Researcher: The target is a DUF7793 domain-containing protein from an unclassified Marinomonas.

Target sequence: MFLDDLPFGLFMEIEPNIMEVIINEGVQISRQQIEQMEQGLLQKYQDHPYSLLINRKNAYSHEHDALSRVAELKNVEAMAIIAYTDATAIAAKMHLLYSNNIQIFTDKASALNWLKQNQ

Starting minibinder sequence: MSEDTKPYMVLLIEAGGERQTFYLYVEVNPDDPNEYAIRFYDDEDEEYGAISGIRSFELAVEIIEEYPEVLGATEVLVVEEFPAEQ

Modelled complex:
């Protein structure tokens, strides 16, 4: 499945090997949706490493199995989460329970700079 | 009393001289009694996150007990039925 066909979010390569992800308002991300996203990422990047910029413009949530599945994504070098308030940045730290290649930021420029240094 | 209205855990997080209080709940899925969710609220009842699809209460407890360290909490209160006074 191509990334552009996924109905739960917007996917855009904003820099070489850096994919920006914006999940739609009110989505509850399932394990299956993470698998669909991985299928699209592997189709685009194949065996090459890539990074994700998770832009939390919208409110959405995860199943436990989805969070653990994110930690198993193939070929992901780094994942930056942008959370636009201090309170949402603190709450976004819940993702650190499942993944060890994630850092949380409050602005896009800082997130993008970090991802570029980790490529 | 309603178990749905009591948090499992209350966290105090201090940053830059400000104190924030967060309330964490373990809830049963009303459509599946074997499925749990963890919900995360501030003291103004703003929900900041949810983790759903947890297959046992014991797993939910294992997950939620890691939150104080990950979130950098300075004080933690675990609440089962009613909080014990400290």

Modeller: All structures and binding outcomes here are computed predictions, not measurements.

Researcher: The first step is Y48N, on the binder's fourth strand, where Tyr48 rests against target Ala87. Is the binder predicted to attach better afterward?

Modeller: Yes, it attaches better in the prediction, and this becomes the current lead. Asn48 touches both Ala87 and Thr88 of the target. Binder Phe22 also reaches Ala87, while binder Ile54 loses its packing against target His64. A smaller side chain may let the strands settle more comfortably against this target helix.

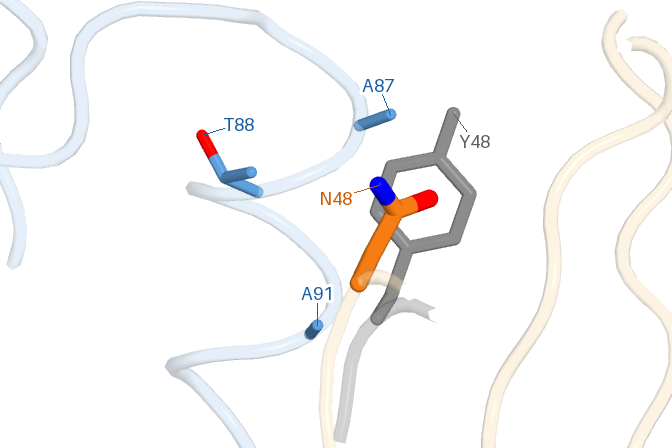
Y48N beside target Ala87, Thr88 and Ala91, with the old side chain gray, the new one orange and target residues blue. In every panel, a dashed line is a polar contact in that particular model; the text counts only contacts that most of the models share.

Researcher: Next is F22K, on the second strand. Binder Phe22 lies against target Ala87 and Ile90. Would this variant be expected to bind less well than the current lead?

Modeller: Yes, far less well, so Phe22 stays. No reliable bound arrangement emerges, leaving no new contacts to describe. Trading a flat hydrophobic ring for a flexible, charged chain probably suits those two nonpolar target residues poorly.

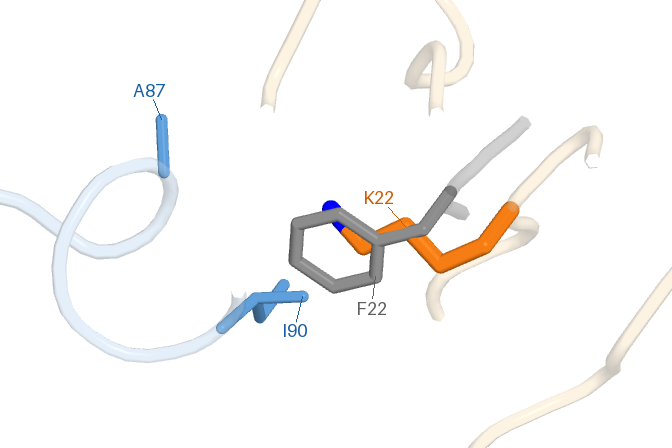
F22K with target Ala87 and Ile90.

Researcher: F40Y is on the third strand, where binder Phe40 meets target Ile90, Ala91 and Met94. Is its modelled effect on affinity enhancing, neutral or detrimental?

Modeller: Strongly detrimental, and the edit is dropped. The variant has no dependable placement on the target. Tyrosine adds only a hydroxyl, so I infer a snug, nonpolar site with little spare room and nothing to pay for burying a polar group.

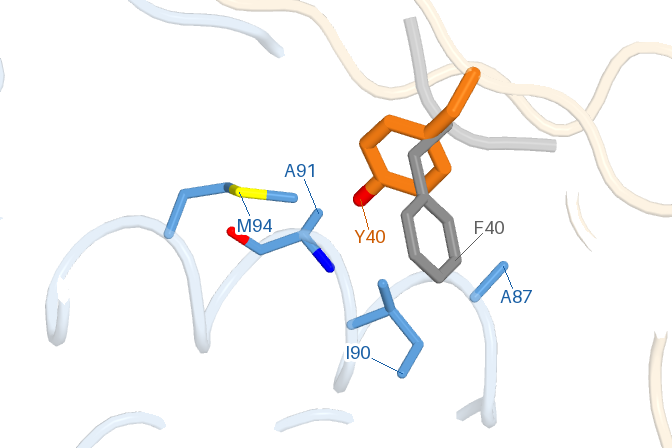
F40Y with target Ala87, Ile90, Ala91 and Met94.

Researcher: Y67F is on the binder's first helix, where Tyr67 contacts target Met94 and Leu97. What is the predicted consequence for binding?

Modeller: Improvement. It is a large one, and Y67F joins Y48N in the current lead. Phe67 keeps the contact with Leu97 but loses the one with Met94, so added contacts do not explain the gain. Removing the hydroxyl may spare the cost of stripping water from it beside a greasy target surface.

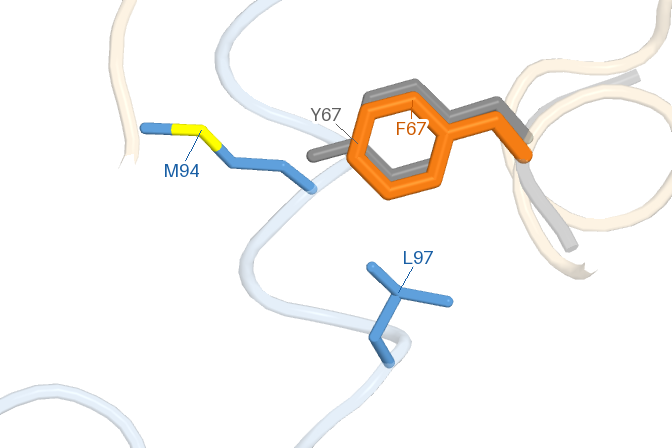
Y67F with target Met94 and Leu97.

Researcher: On the same helix, binder Val70 leans on target Lys93 and Leu97. Does V70I compromise predicted recognition of the target?

Modeller: No, predicted recognition is essentially unaffected, and Val70 is retained. Ile70 holds on to Leu97 and exchanges Lys93 for target Leu96. Both side chains are branched and hydrophobic, and the extra carbon seems to shift the packing without improving it.

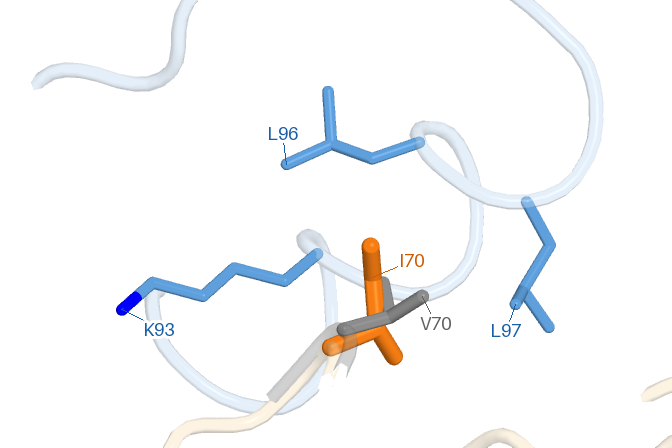
V70I with target Lys93, Leu96 and Leu97.

Researcher: E18K reverses a charge on the second strand, where binder Glu18 has no consistent contact with the target. Does the model have the binder attaching better?

Modeller: No, it is predicted to attach much less well, so Glu18 remains. Lys18 does form a salt bridge with target Asp86, which means the contacts do not account for the loss. An attractive charge pair is no guarantee of a better interface overall.

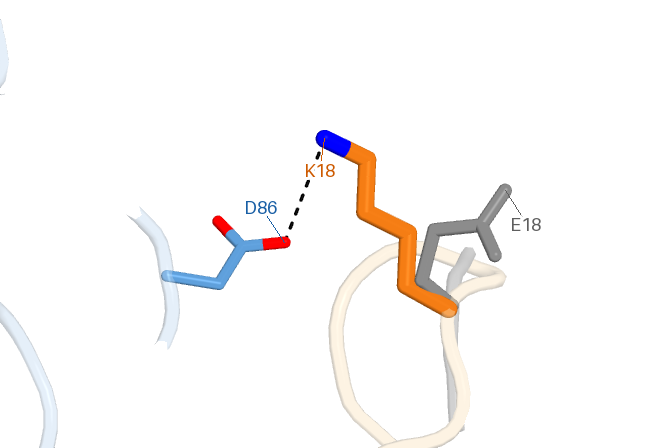
E18K with target Asp86.

Researcher: In the current lead, binder Phe40 packs against target Met94. Would F40W be expected to weaken binding?

Modeller: Yes, greatly, and the current lead stands. Trp40 touches target Ile90, Ala91 and Met94. Elsewhere, binder Gln20 gains a hydrogen bond to target Asp86, and binder Phe67 and Leu71 reach Met94. However, binder Ile13 loses Ile90, and binder Phe22 and Asn48 both lose Ala87. The larger ring probably pushes neighboring strands off the target. Together with the tyrosine result, this suggests a site sized for phenylalanine.

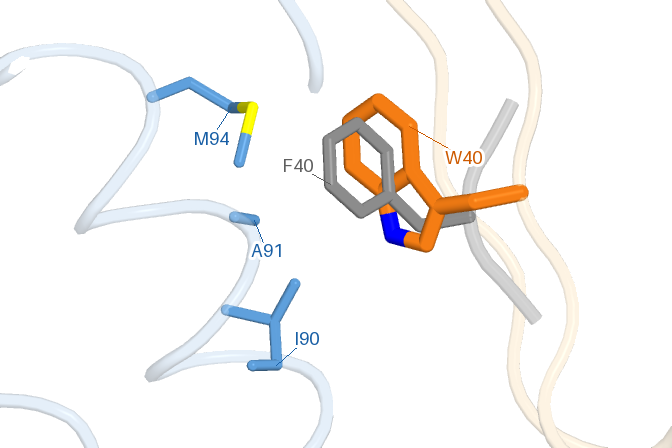
F40W with target Ile90, Ala91 and Met94.

Researcher: L59H changes a residue on the binder's first helix that sits against target His64. How would you classify its computed effect on affinity?

Modeller: Detrimental, so Leu59 is kept. His59 still touches His64, and binder Phe67 picks up target Met94, so no lost contact explains it. Leucine may simply give the target's histidine ring a better nonpolar surface than a second, polar ring does.

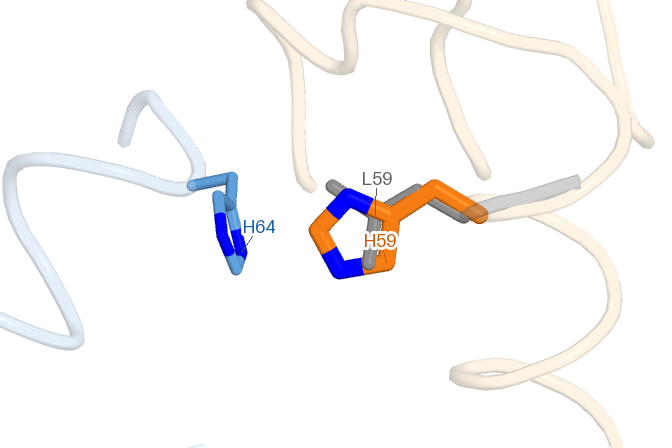
L59H with target His64.

Researcher: Binder Leu71, at the far end of that helix, contacts target Lys93. What is the predicted binding consequence of L71I?

Modeller: None. The two are about level, and Leu71 stays. Ile71 touches target Ile90 as well as Lys93, while binder Glu66 loses target Leu97. The position appears to tolerate different branching when size and hydrophobic character are preserved.

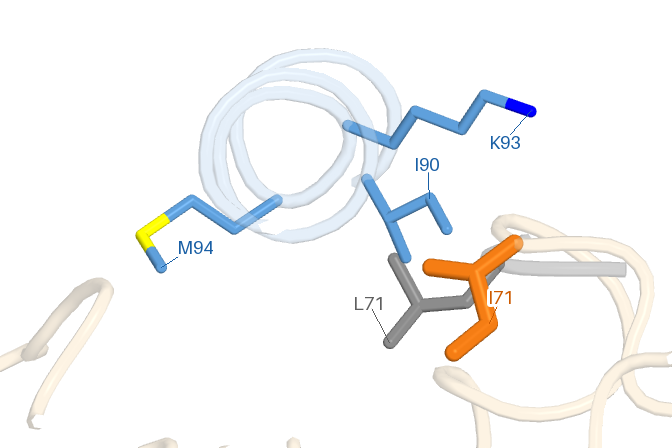
L71I with target Ile90, Lys93 and Met94.

Researcher: Binder Gln20, on the second strand, only grazes target Asp86, Ala87 and Ile90. Does Q20D compromise recognition in the model?

Modeller: Yes, modelled recognition is severely compromised, and the edit is discarded. Asp20 retains just a faint contact with Ile90. It puts a negative charge near the target's acidic Asp86 and beside a nonpolar patch, and either could be costly. Aspartate also tends to be a poor fit for strands.

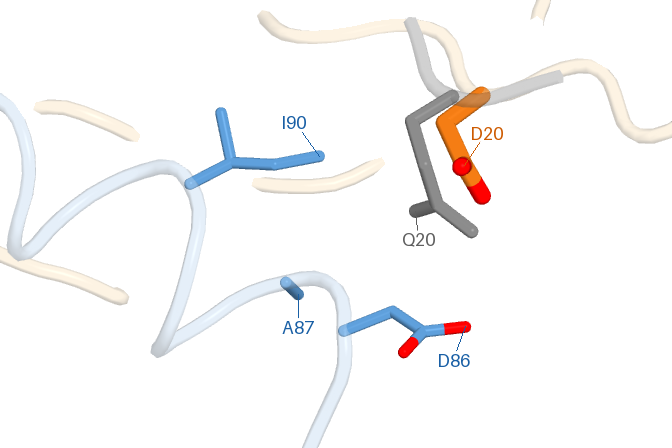
Q20D with target Asp86, Ala87 and Ile90.

Researcher: L71Y puts an aromatic ring where binder Leu71 meets target Lys93. Is attachment predicted to improve?

Modeller: No, predicted attachment is far poorer, and the current lead is unchanged. Tyr71 packs against target Ile90 and Lys93 and hydrogen-bonds to the backbone of Ile90 and Met94. Binder Asn48 gains contact with Ile90 and a backbone hydrogen bond with target Ala91, and binder Phe67 reaches Met94. But binder Ile13, Phe22 and Glu66 lose their hold on target Ile90, Ala87 and Leu97, respectively. The bulky ring seems to force a shift that the new bonds cannot repay.

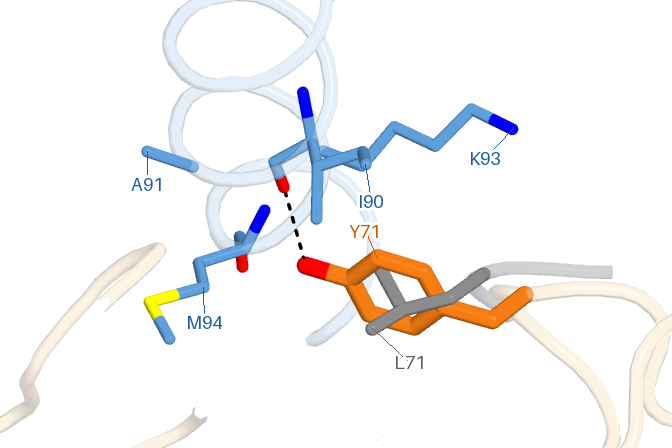
L71Y with target Ile90, Ala91, Lys93 and Met94.

Researcher: Binder Ile51, on the fourth strand, nestles among target His64, Leu67 and Met94. Would I51W be expected to bind less well than the current lead?

Modeller: Yes, by a wide margin, so Ile51 stays. Trp51 keeps target Leu67 and Met94 and reaches Ala91, but gives up His64. Binder Ala50 gains a backbone hydrogen bond with target His62, binder Ile54 meets His64, and binder Phe67 meets Met94. Meanwhile, Phe67 loses target Leu97 and binder Leu71 loses target Lys93. Tryptophan is probably too large here and displaces the binder's helix.

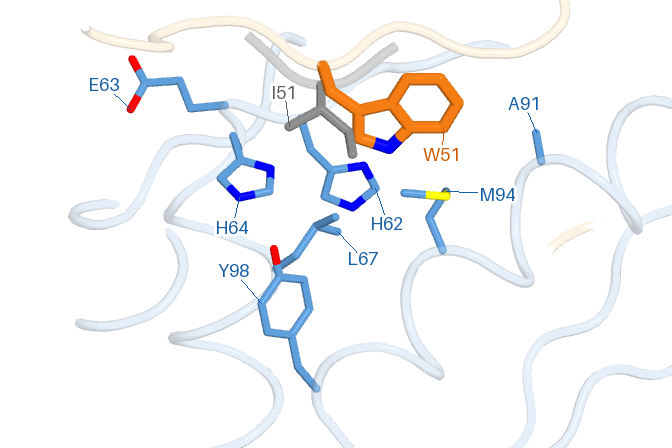
I51W with target His62, Glu63, His64, Leu67, Ala91, Met94 and Tyr98.

Researcher: I51R replaces that same isoleucine between target His64, Leu67 and Met94. Is the predicted effect on affinity enhancing, neutral or detrimental?

Modeller: Heavily detrimental, and it is not carried forward. The prediction finds no convincing way to dock this variant. Although target Glu63 and Asp65 are nearby, arginine would bring length and charge into a largely hydrophobic pocket. Both replacements suggest that this position needs something compact and nonpolar.

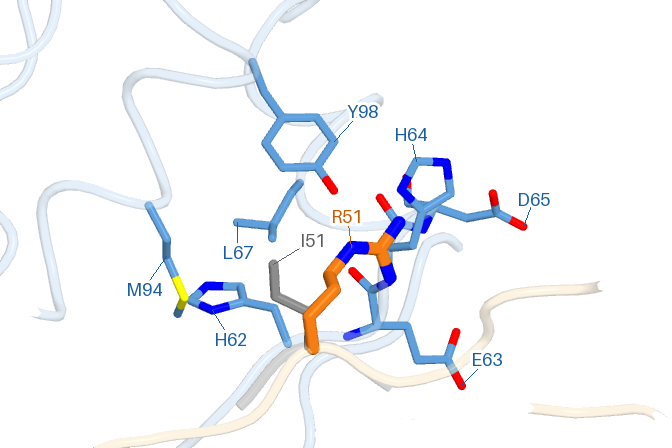
I51R overlaid on the current lead's pose, with target His62, Glu63, His64, Asp65, Leu67, Met94 and Tyr98.

Researcher: F22R returns to binder Phe22, which covers target Ala87 and Ile90. Give me a verdict on its modelled effect on binding.

Modeller: Decline. It is milder than with lysine, but clear, so Phe22 remains. Arg22 only brushes Ile90. Binder Phe67 and Leu71 gain target Met94, while binder Ser52 loses a hydrogen bond to the backbone of target His62. Neither positively charged side chain appears able to replace the ring's hydrophobic cover.

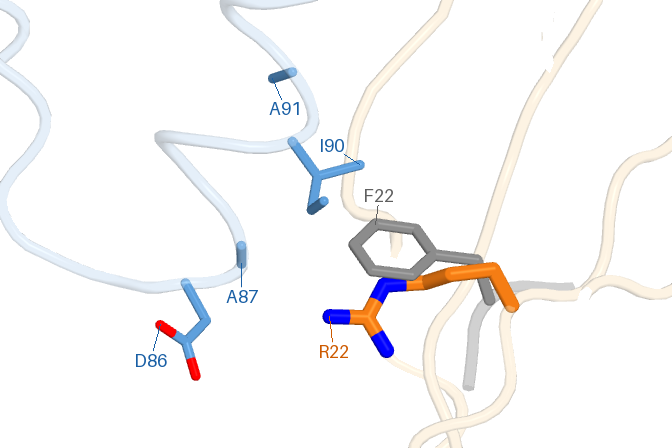
F22R with target Asp86, Ala87, Ile90 and Ala91.

Researcher: Q20V changes the binder glutamine that skims target Asp86, Ala87 and Ile90. Does predicted recognition suffer?

Modeller: No, it is predicted to stay about the same, and Gln20 is kept. Val20 packs more fully against Ala87 and Ile90, without a net benefit. Given the aspartate result, this position seems to accept neutral side chains, polar or not, while penalizing a negative charge.

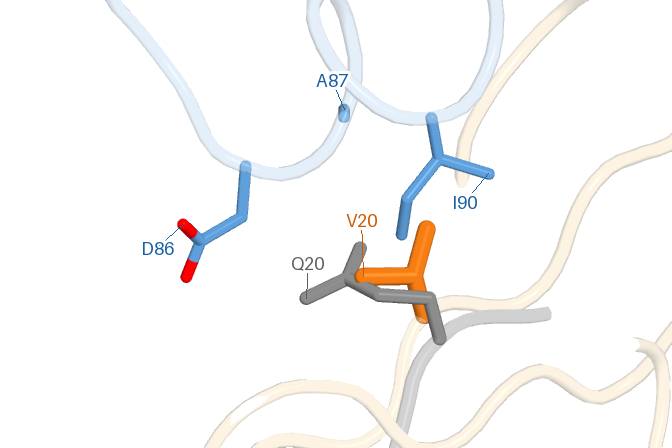
Q20V with target Asp86, Ala87 and Ile90.

Researcher: Binder Ile54 sits in the loop after the fourth strand and makes only glancing contact with target His64. Is the binder expected to attach better after I54Q?

Modeller: No, the prediction is far worse, with no trustworthy bound structure, so Ile54 stays. Such a light target contact does not explain so large a loss. The isoleucine may support the binder's own loop, where Ser52 and Arg55 engage the target, but that is conjecture.

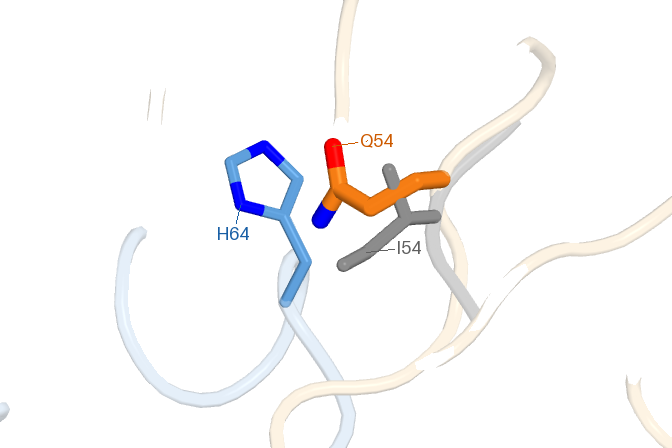
I54Q overlaid on the current lead's pose, with target His64.

Researcher: Binder Asn48 touches target Ala87 and Thr88. Would N48L be predicted to bind less well than the current lead?

Modeller: No, it is predicted to bind better, and it becomes the current lead. Leu48 packs against Ala87 alone. Binder Ala50 gains a backbone hydrogen bond with target His62, and binder Phe67 regains target Met94, though both contacts also appear in poorer variants. Across tyrosine, asparagine and leucine, I infer that a medium-sized side chain fits best here, preferably a nonpolar one to match the alanine.

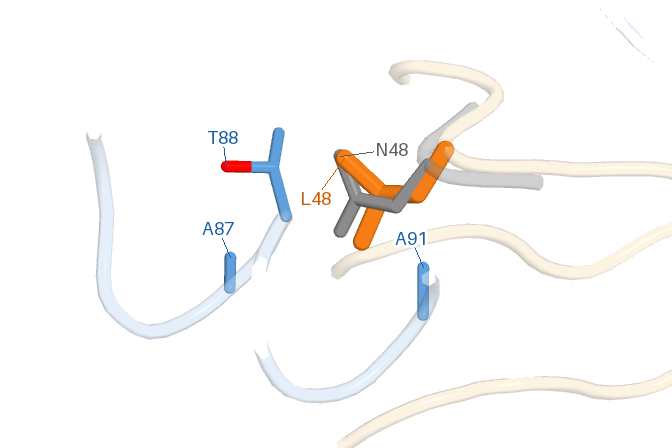
N48L with target Ala87, Thr88 and Ala91.

Researcher: Binder Leu71 now lies against target Ile90 and Lys93. How does L71N classify for predicted affinity?

Modeller: Strongly detrimental, so Leu71 is retained. Asn71 keeps Lys93 but loses Ile90. A polar amide is probably a poor partner for isoleucine and the carbon stem of lysine. With isoleucine tolerated and tyrosine disfavored, both size and hydrophobicity appear to matter here.

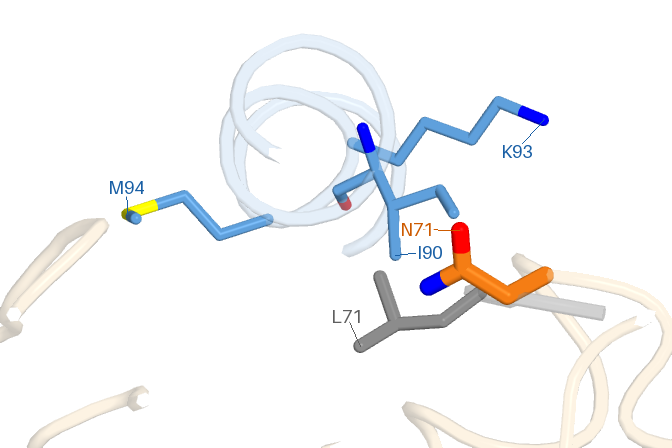
L71N with target Ile90, Lys93 and Met94.

Researcher: Which design comes out best overall?

Modeller: The one carrying Y48L/Y67F, with Leu48 reached by way of asparagine. It is predicted to bind far better than the starting design, and its modelled interface is a confident one.

Final sequence: MSEDTKPYMVLLIEAGGERQTFYLYVEVNPDDPNEYAIRFYDDEDEELGAISGIRSFELAVEIIEEFPEVLGATEVLVVEEFPAEQ

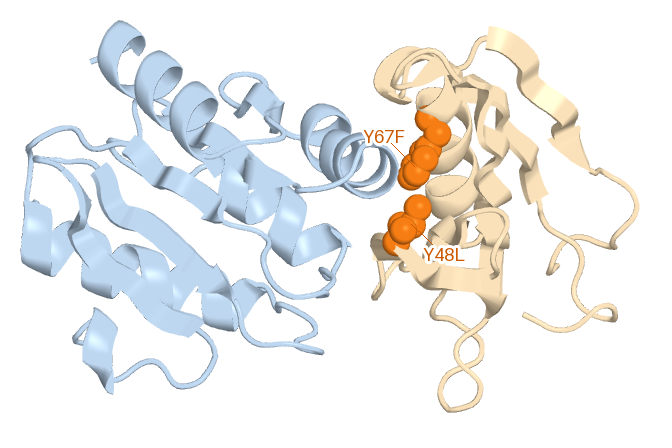
The whole final complex, with the target pale blue, the binder pale orange and the Y48L/Y67F side chains as orange spheres.

Researcher: What does this target want from a binder?

Modeller: The predictions favor close-fitting hydrophobic cover over the target's helical face from Ala87 to Leu97. From the binder's strands, Ile13, Phe22 and Phe40 meet Ile90, with Phe22 also covering Ala87 and Phe40 reaching Ala91 and Met94. Phenylalanine is preferred at both 22 and 40, and leucine at 48, beside Ala87. On the binder's helix, position 67 favors phenylalanine over tyrosine against Met94 and Leu97, while 70 and 71 suit branched aliphatic residues near Lys93.

Around target His64, the predictions favor keeping binder Ile51, Ile54 and Leu59, with binder Ile63 completing the packing. Polar contacts sit alongside: binder Ala50 pairs with the backbone of target His62, binder Ser52 bonds to target Gln28 and the backbone of His62 and His64, and binder Arg55 forms a salt bridge with target Asp65. Those three residues are not varied, so their individual worth is unknown.

The predictions disfavor larger side chains at binder positions 40, 51 and 71, polar replacements at 54, 59 and 71, positive charge at 18, 22 and 51, and aspartate at 20. They reward matching size and polarity to the target more reliably than adding contacts.